# Side-chain swaps in a nanobody against a SmpA/OmlA domain protein

The target was a lipoprotein SmpA/OmlA domain-containing protein from a Flammeovirgaceae bacterium.

Target sequence: MINHILLYKPNIDKLSTKTFILSIKFKYFAYLVVVLCSCYPTPKVQGFDQNQWEKDLVECNNYRTKQGAPLLINQKDVVLGSNQNEIISLLGSPTKQRLDKRNRKFFFYQLNCENTIELSIRFNAIGAAKEIMIVN

Starting nanobody, numbered sequentially along the chain: QVKLQESGGGLVQPGGSLRLSCASSVPISSLVSMGWYRQAPGKQRELVAGIYSSGSTNYADSVKGRFTISRDDAKNTVFLQMNSLTTEDTAVYYCNAHAYRDGGLNKYWGQGTQVTVSS

In silico complex, binder last:
């Protein structure tokens, strides 16, 4: 009877310790995932440089026309369906906004320093991006 | 209309420090960028430092490591901390802002503040 208790006790302690360590590692992994998802989600456009996009109208390096806007158009499946806040998270504040007579919301982004080319994003009635196009 | 008011210019010895301030008449969170340019006698106006709404900054090579631009949204103010000043930093310093107005990106300037570095 005593020998059963001694053998049983050591094995239980070792198993409990390994289970506790795995639980701690899983908890930290869940924390990392939560931290990564705690931000306002930004659409993932491959190769898009938000810093160069933001600076381009001040620095006039043609990033928006030569790289930024083409990346957005070529990857519009990532952009369409986004709400206004997600678009702002990606592109910053629009140059101008418009609400037409049918209550459709538009964002316009100036693409060059001469202000002759714009990116237009139209939102549907529930606030999801439905159309993205370059307007000369 | 965006109005900009500079302060903090003056006379300082080489190796000294100054802090320039630029107050905005509108919330600086609504601006695309703010920054500082300078113009020395006989030279063209040049960028010194800029700060964007994201908090991203840029600096002229001649001031990198010596000057720091920062912003205080609660005070509607942008600062330029200028350390290790030399006589070549002597110029009129202009505050600048970019904002979306009337469907485009517009520039706004302060009146300038004199900085003189002299022994």
């Amino acid at each position: 009877m005593i020998n059963h208790i001694l053998l049983y006790k050591p094995n239980i302690d070792k198993l409990s310790t390994k289970t506790f360590i795995l639980s701690i590692k899983f908890k930290y992994f869940a924390y990392l995932v939560v931290v990564l998802c705690s931000c306002y989600p930004t659409p993932k456009v491959q190769g898009f440089d938000q810093n160069q996009w933001e600076k381009d109208l001040v620095e006039c390096n043609n990033y928006r026309t030569k790289q930024g806007a083409p990346l957005l158009i070529n990857q519009k499946d990532v952009v369409l369906g986004s709400n206004q806040n997600e678009i702002i998270s990606l592109l910053g504040s629009p140059t101008k906004q418009r609400l037409d007579k049918r209550n459709r919301k538009f964002f316009f982004y100036q693409l060059n320093c001469e202000n002759t080319i714009e990116l237009s994003i139209r939102f549907n009635a529930i606030g999801a991006a439905k159309e993205i196009m370059i307007v000369n | 209309q965006v109005k900009l008011q500079e302060s903090g210019g003056g006379l300082v010895q080489p190796g000294g420090s100054l802090r320039l301030s630029c107050a905005s008449s509108v919330p600086i969170s609504s601006l695309v960028s703010m920054g500082w340019y300078r113009q020395a006698p006989g030279k063209q106006r040049e960028l010194v430092a800029g700060i964007y709404s994201s908090g991203s900054t840029n600096y002229a090579d001649s001031v990198k490591g010596r000057f720091t631009i920062s912003r205080d949204d609660a005070k509607n103010t942008v600062f330029l901390q200028m350390n290790s000043l030399t006589t070549e930093d002597t110029a009129v310093y202009y505050c600048n802002a970019h904002a979306y107005r009337d469907g485009g990106l517009n520039k706004y300037w302060g009146q300038g503040t004199q900085v003189t570095v002299s022994s």

All structures and binding effects described here were predicted by computer, and none was measured.

Round 1. Swapping serine 53 to arginine in CDR2 gave a predicted gain. Ser53 had hydrogen-bonded to Glu54 on a target helix, whereas the longer arginine reached Ser93 in a target loop. The contacts alone did not explain why this exchange of partners helped. The Arg53 variant became the parent, the design on which the next swaps were made.

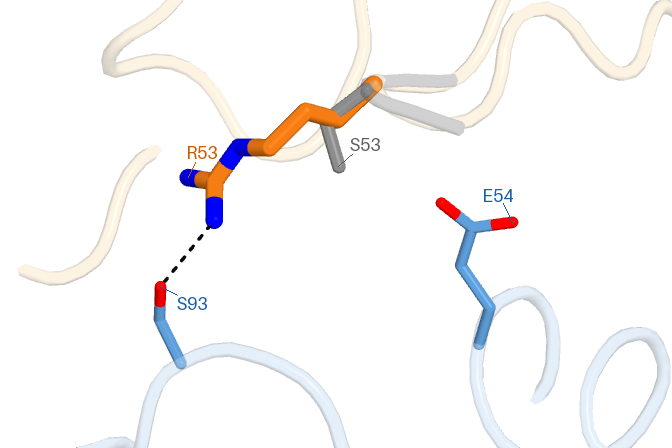
Serine 53 to arginine near target Glu54 and Ser93, with the old side chain in gray, the new one in orange and target residues in blue. In every panel, a dashed line is a polar contact in that particular model; the discussion ignores those that don't recur across predictions.

Round 2. Changing serine 33 to isoleucine in CDR1 caused a large predicted loss. Ser33 had only grazed target Val58, yet with isoleucine the complex could not be modelled reliably. A bulky, branched side chain may not have fitted where the small serine sat. The parent was kept.

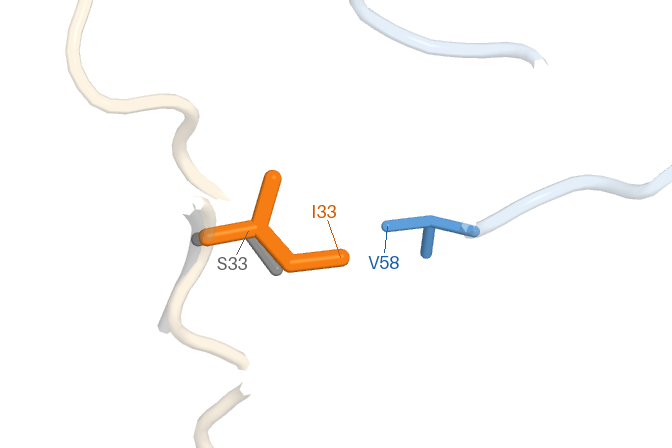
Serine 33 to isoleucine near target Val58, with the variant overlaid on the parent's pose.

Round 3. Valine 32 to tyrosine in CDR1, together with serine 56 to aspartate in CDR2, left predicted binding about the same. Val32 had hardly reached target Val58. The tyrosine lay against target Glu54, Leu57 and Val58, and hydrogen-bonded to Arg64 and the Glu54 backbone. Asp56 replaced the serine's hydrogen bond to target Lys55 with one to Asn51 and rested against Lys55, but brought its negative charge close to Glu54. Binder Arg53 also lost its bond to target Ser93. Benefits and costs may have cancelled, and neither swap was kept.

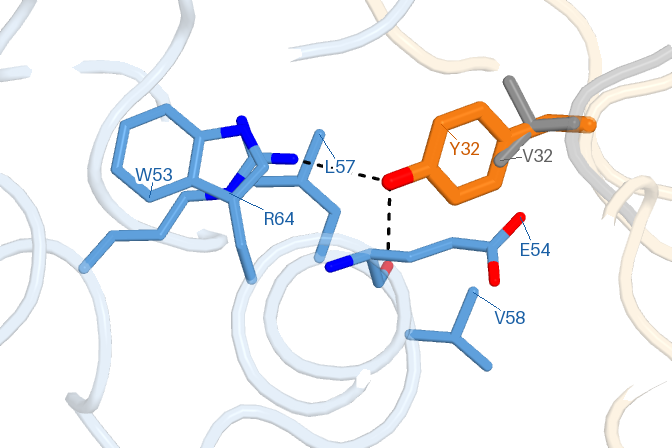
Valine 32 to tyrosine among target Trp53, Glu54, Leu57, Val58 and Arg64.

Round 4. Arginine 53 to glycine was computed to be roughly neutral. The hydrogen bond to target Ser93 disappeared, and the glycine backbone bonded to target Glu54. Since the whole side chain could go at no clear cost, the Ser93 bond was probably dispensable. The parent retained Arg53.

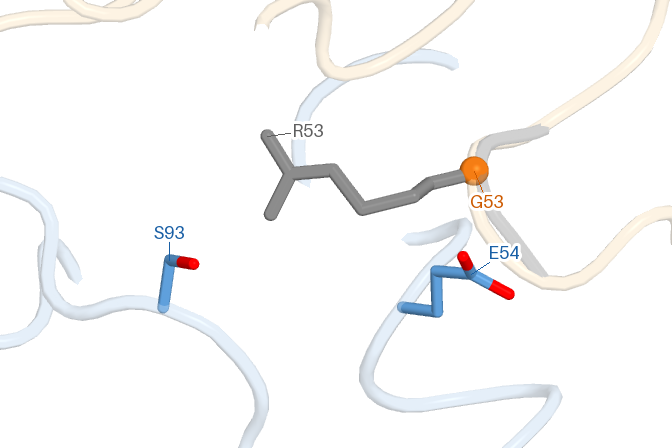
Arginine 53 to glycine beside target Glu54 and Ser93.

Round 5. Two CDR3 swaps, glycine 103 to leucine and leucine 105 to phenylalanine, were computed to be strongly unfavorable. Gly103 had made a backbone hydrogen bond to target Asn115, while Leu103 found no lasting contact. Phe105 touched target Val58 as well as the leucine's old partner, Leu57. In CDR2, however, Tyr52 and the Ser54 backbone lost contacts with target Glu54, and Arg53 let go of target Ser93. Added bulk or lost glycine flexibility may have shifted the binder. Both swaps were discarded.

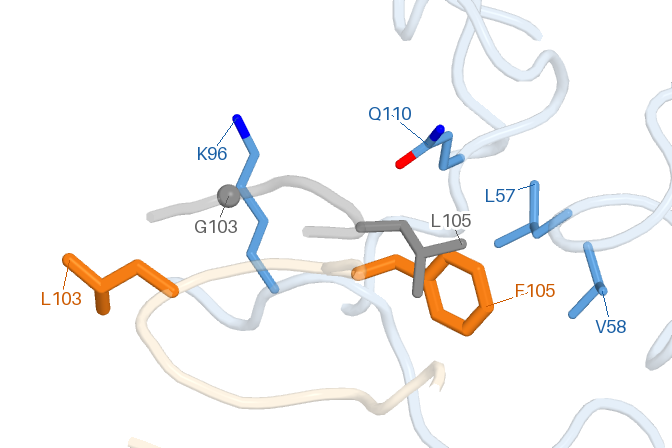
Glycine 103 to leucine and leucine 105 to phenylalanine, with target Leu57, Val58, Lys96 and Gln110.

Round 6. A predicted gain followed from tyrosine 100 to leucine and leucine 105 to valine, both in CDR3. Tyr100 had lain against target Leu57, Pro94 and Thr95, and the leucine settled against Ser93 instead. Val105 preserved the hydrophobic contact with target Leu57, and binder Tyr52 gained packing against target Glu59. Smaller CDR3 side chains may have let CDR2 seat more closely, though neither swap was tested alone. This pair entered the parent.

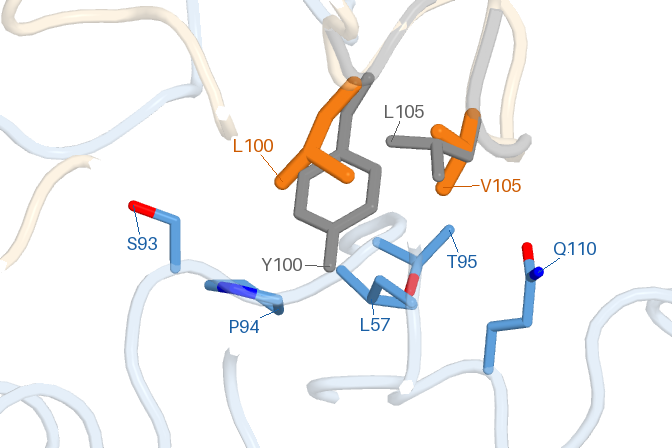
Tyrosine 100 to leucine and leucine 105 to valine near target Leu57, Ser93, Pro94, Thr95 and Gln110, with the old binder overlaid on the new pose.

Round 7. Valine 32 to tyrosine, this time with arginine 53 to tyrosine, was computed to be favorable. In this parent, Val32 had packed against target Leu57. Tyr32 spread across Glu54, Leu57 and Val58 and again hydrogen-bonded to Arg64 and the Glu54 backbone. Tyr53 leaned against target Glu54, giving up the arginine's bonds to Glu54 and Ser93, while binder Gly103 lost its bond to target Asn115. Tyrosine's broad ring and polar tip plausibly suited this mixed greasy and charged surface, but the gain belonged to the pair. Both were carried forward.

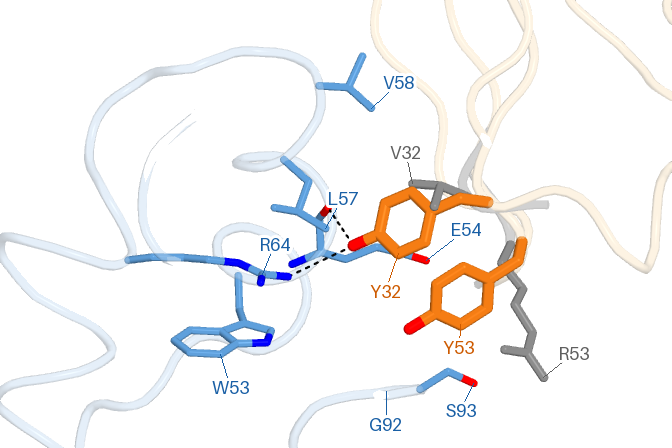
Valine 32 to tyrosine and arginine 53 to tyrosine, with target Trp53, Glu54, Leu57, Val58, Arg64, Gly92 and Ser93.

Round 8. Predicted binding hardly moved when CDR2 received the swap asparagine 58 to aspartate. Asn58 had hydrogen-bonded to and packed against target Glu59. Aspartate instead lay against target Lys55 and formed a salt bridge with it, and binder Gly103 regained its bond to target Asn115. The new negative charge also sat close to Glu59, so repulsion may have offset the attraction. The parent stayed as it was.

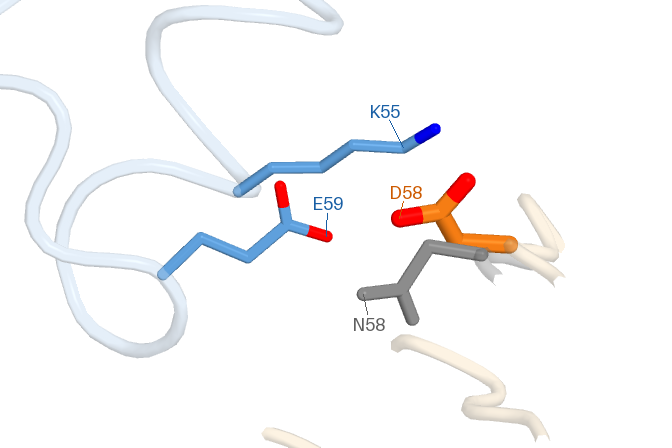
Asparagine 58 to aspartate beside target Lys55 and Glu59.

Round 9. Tyrosine 32 to glutamate, combined with tyrosine 53 to isoleucine, produced a large predicted loss. All the packing and hydrogen bonding of Tyr32 along the target helix vanished, and Glu32 merely brushed target Ser93. Ile53 scarcely reached target Glu54, where the ring had rested. Lost surface coverage was a likely cause, although its division between the swaps was unknown. Both tyrosines stayed in the parent.

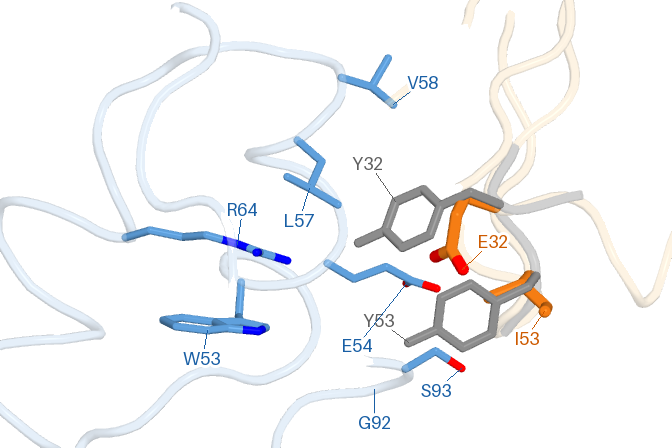
Tyrosine 32 to glutamate and tyrosine 53 to isoleucine, with target Trp53, Glu54, Leu57, Val58, Arg64, Gly92 and Ser93.

Round 10. The CDR2 swaps tyrosine 52 to alanine and asparagine 58 to serine were computed to be highly unfavorable. Tyr52 had covered target Glu54, Lys55 and Val58, and both it and Asn58 had hydrogen-bonded to target Glu59. With both side chains shortened, no dependable binding pose emerged. This round alone could not apportion the loss, and the parent was unchanged.

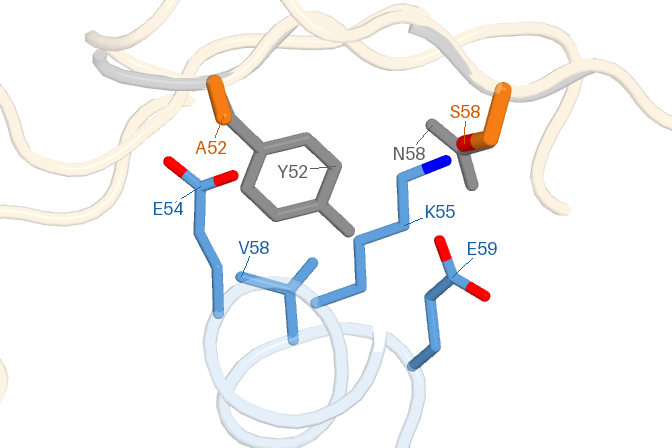
Tyrosine 52 to alanine and asparagine 58 to serine, overlaid on the parent's pose near target Glu54, Lys55, Val58 and Glu59.

Round 11. On its own, tyrosine 52 to histidine brought a steep predicted loss. The binder's placement became uncertain, so no new contacts could be read. Histidine is aromatic and can hydrogen-bond, but it may have been too short to cover target Val58 while reaching Glu59. The swap was dropped.

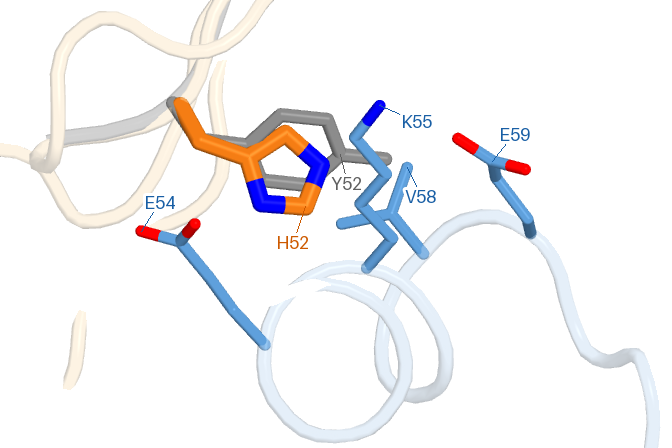
Tyrosine 52 to histidine, overlaid on the parent's pose near target Glu54, Lys55, Val58 and Glu59.

Round 12. Tyrosine 52 to lysine was also computed to be very unfavorable, again without a trustworthy pose. Lysine could in principle pair with target Glu54 or Glu59, but its flexible chain lacks a flat packing face, and target Lys55 nearby carries the same charge. Opposite charge alone apparently could not replace the ring, so Tyr52 remained.

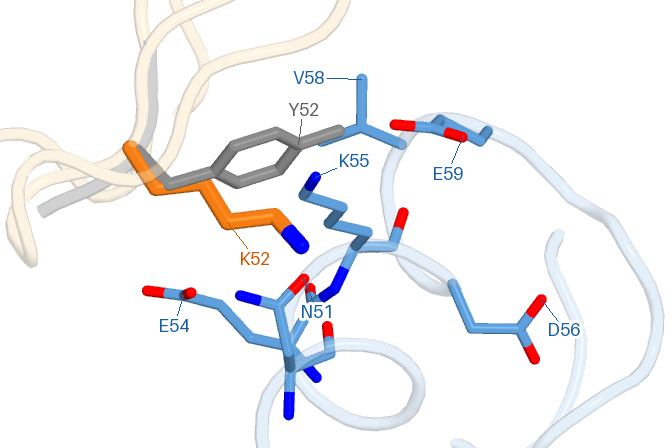
Tyrosine 52 to lysine, overlaid on the parent's pose near target Asn51, Glu54, Lys55, Asp56, Val58 and Glu59.

Round 13. With tyrosine 52 to leucine, the predicted loss was again large. The complex once more had no well-defined arrangement. Leucine offered hydrophobic bulk for target Val58, but neither a ring nor a hydroxyl for Glu59. Taken together, the swaps at binder position 52 suggested that it needed tyrosine's combination of reach, flat surface and hydrogen bonding. The parent kept it.

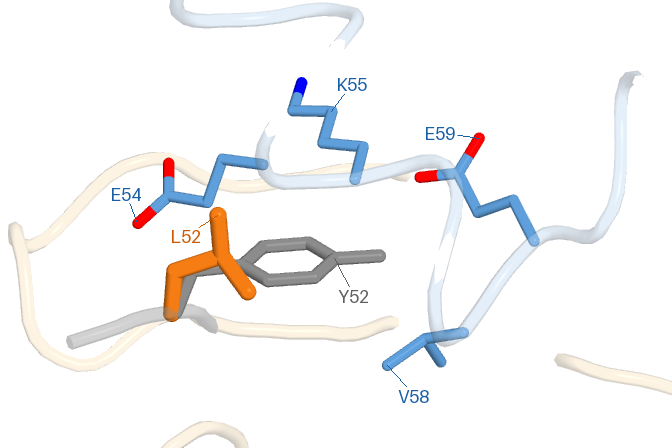
Tyrosine 52 to leucine, overlaid on the parent's pose near target Glu54, Lys55, Val58 and Glu59.

Round 14. Asparagine 58 to serine, now alone, yielded a predicted gain. Whereas Asn58 had engaged target Glu59, serine hydrogen-bonded to both Lys55 and Glu59. Binder Ser56 gained a bond to target Lys55, and framework Leu47 came to rest against target Glu59. A small, uncharged hydroxyl can both donate and accept hydrogen bonds, which may have suited these oppositely charged neighbors better than the larger amide or aspartate's charge. The result also pointed to Ala52 as the source of the loss in round 10. Ser58 joined the parent.

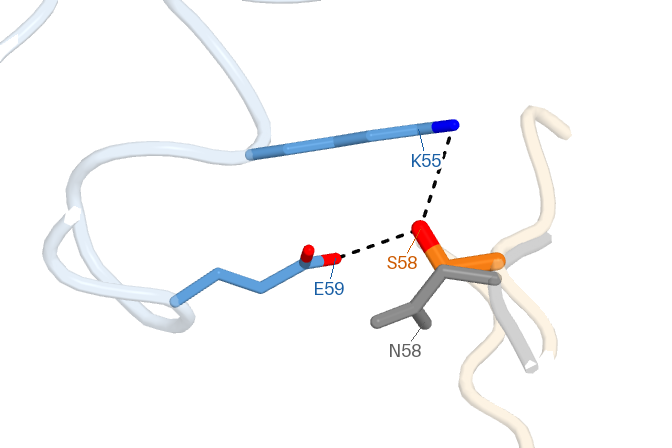
Asparagine 58 to serine beside target Lys55 and Glu59.

Round 15. Tyrosine 53 to arginine plus serine 54 to aspartate, both in CDR2, led to a large predicted loss. Arg53 replaced ring packing with a salt bridge to target Glu54, and the backbone of binder Val105 bonded to target Gln110. But Ser54 had held target Glu54 through both backbone and side chain, and Asp54 made no stable contact. Binder Tyr52 lost its packing on Glu54, while Ser56 and Ser58 lost bonds to target Asn51 and Lys55, respectively. Repulsion between the aspartate and Glu54 may have loosened the loop, although that swap was not isolated. Neither was kept.

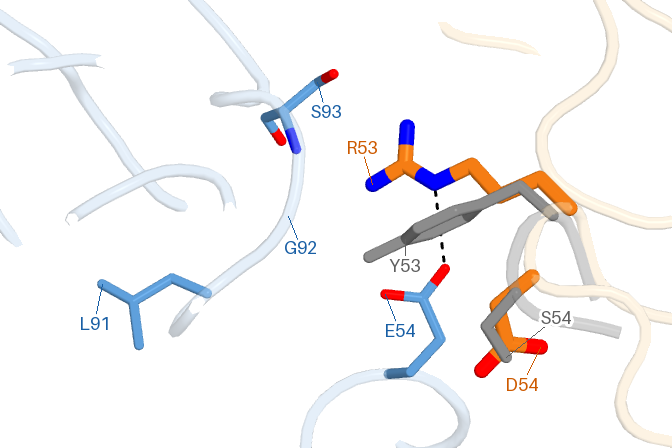
Tyrosine 53 to arginine and serine 54 to aspartate, with target Glu54, Leu91, Gly92 and Ser93.

The best design was the parent established in round 14, carrying Tyr32, Tyr53, Ser58, Leu100 and Val105. It showed a large predicted gain over the starting nanobody, and its interface was modelled with confidence.

Final sequence: QVKLQESGGGLVQPGGSLRLSCASSVPISSLYSMGWYRQAPGKQRELVAGIYYSGSTSYADSVKGRFTISRDDAKNTVFLQMNSLTTEDTAVYYCNAHALRDGGVNKYWGQGTQVTVSS

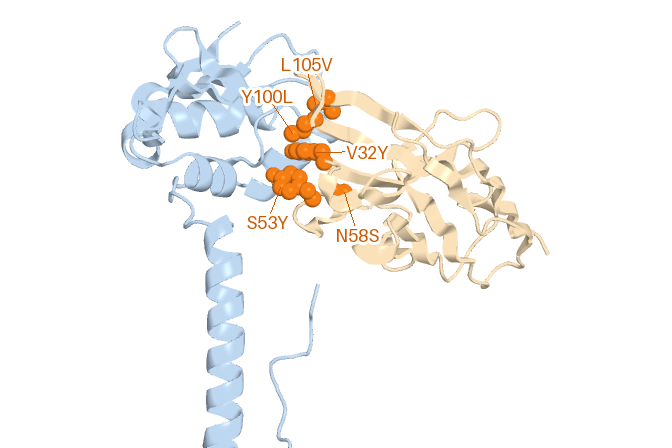
The final complex, with the target in pale blue, the binder in pale orange and side chains that differ from the start as orange spheres.

The predictions favored a binder that covered the target's helical surface from Glu54 to Glu59 with aromatic rings and small polar groups. Binder Tyr52 was central, packing along that stretch and bonding to Glu59, and no tested replacement was tolerated. Tyr32 and Tyr53 were favored as a pair, with the first covering target Leu57 and Val58 and reaching Arg64, and both lying against Glu54. Serines at binder positions 54, 56 and 58 supplied uncharged hydrogen bonds to target Asn51, Glu54, Lys55 and Glu59. In CDR3, the modestly sized hydrophobic pair Leu100 and Val105 was preferred against target Ser93 and Leu57, alongside the untested His98 on Val58.

The predictions argued against isoleucine at binder position 33, enlarging positions 103 and 105 together, and giving up both rings at 32 and 53. They also offered no support for aspartates near target Glu54 or Glu59, since designs carrying them were at best unchanged in predicted binding, even with a new salt bridge.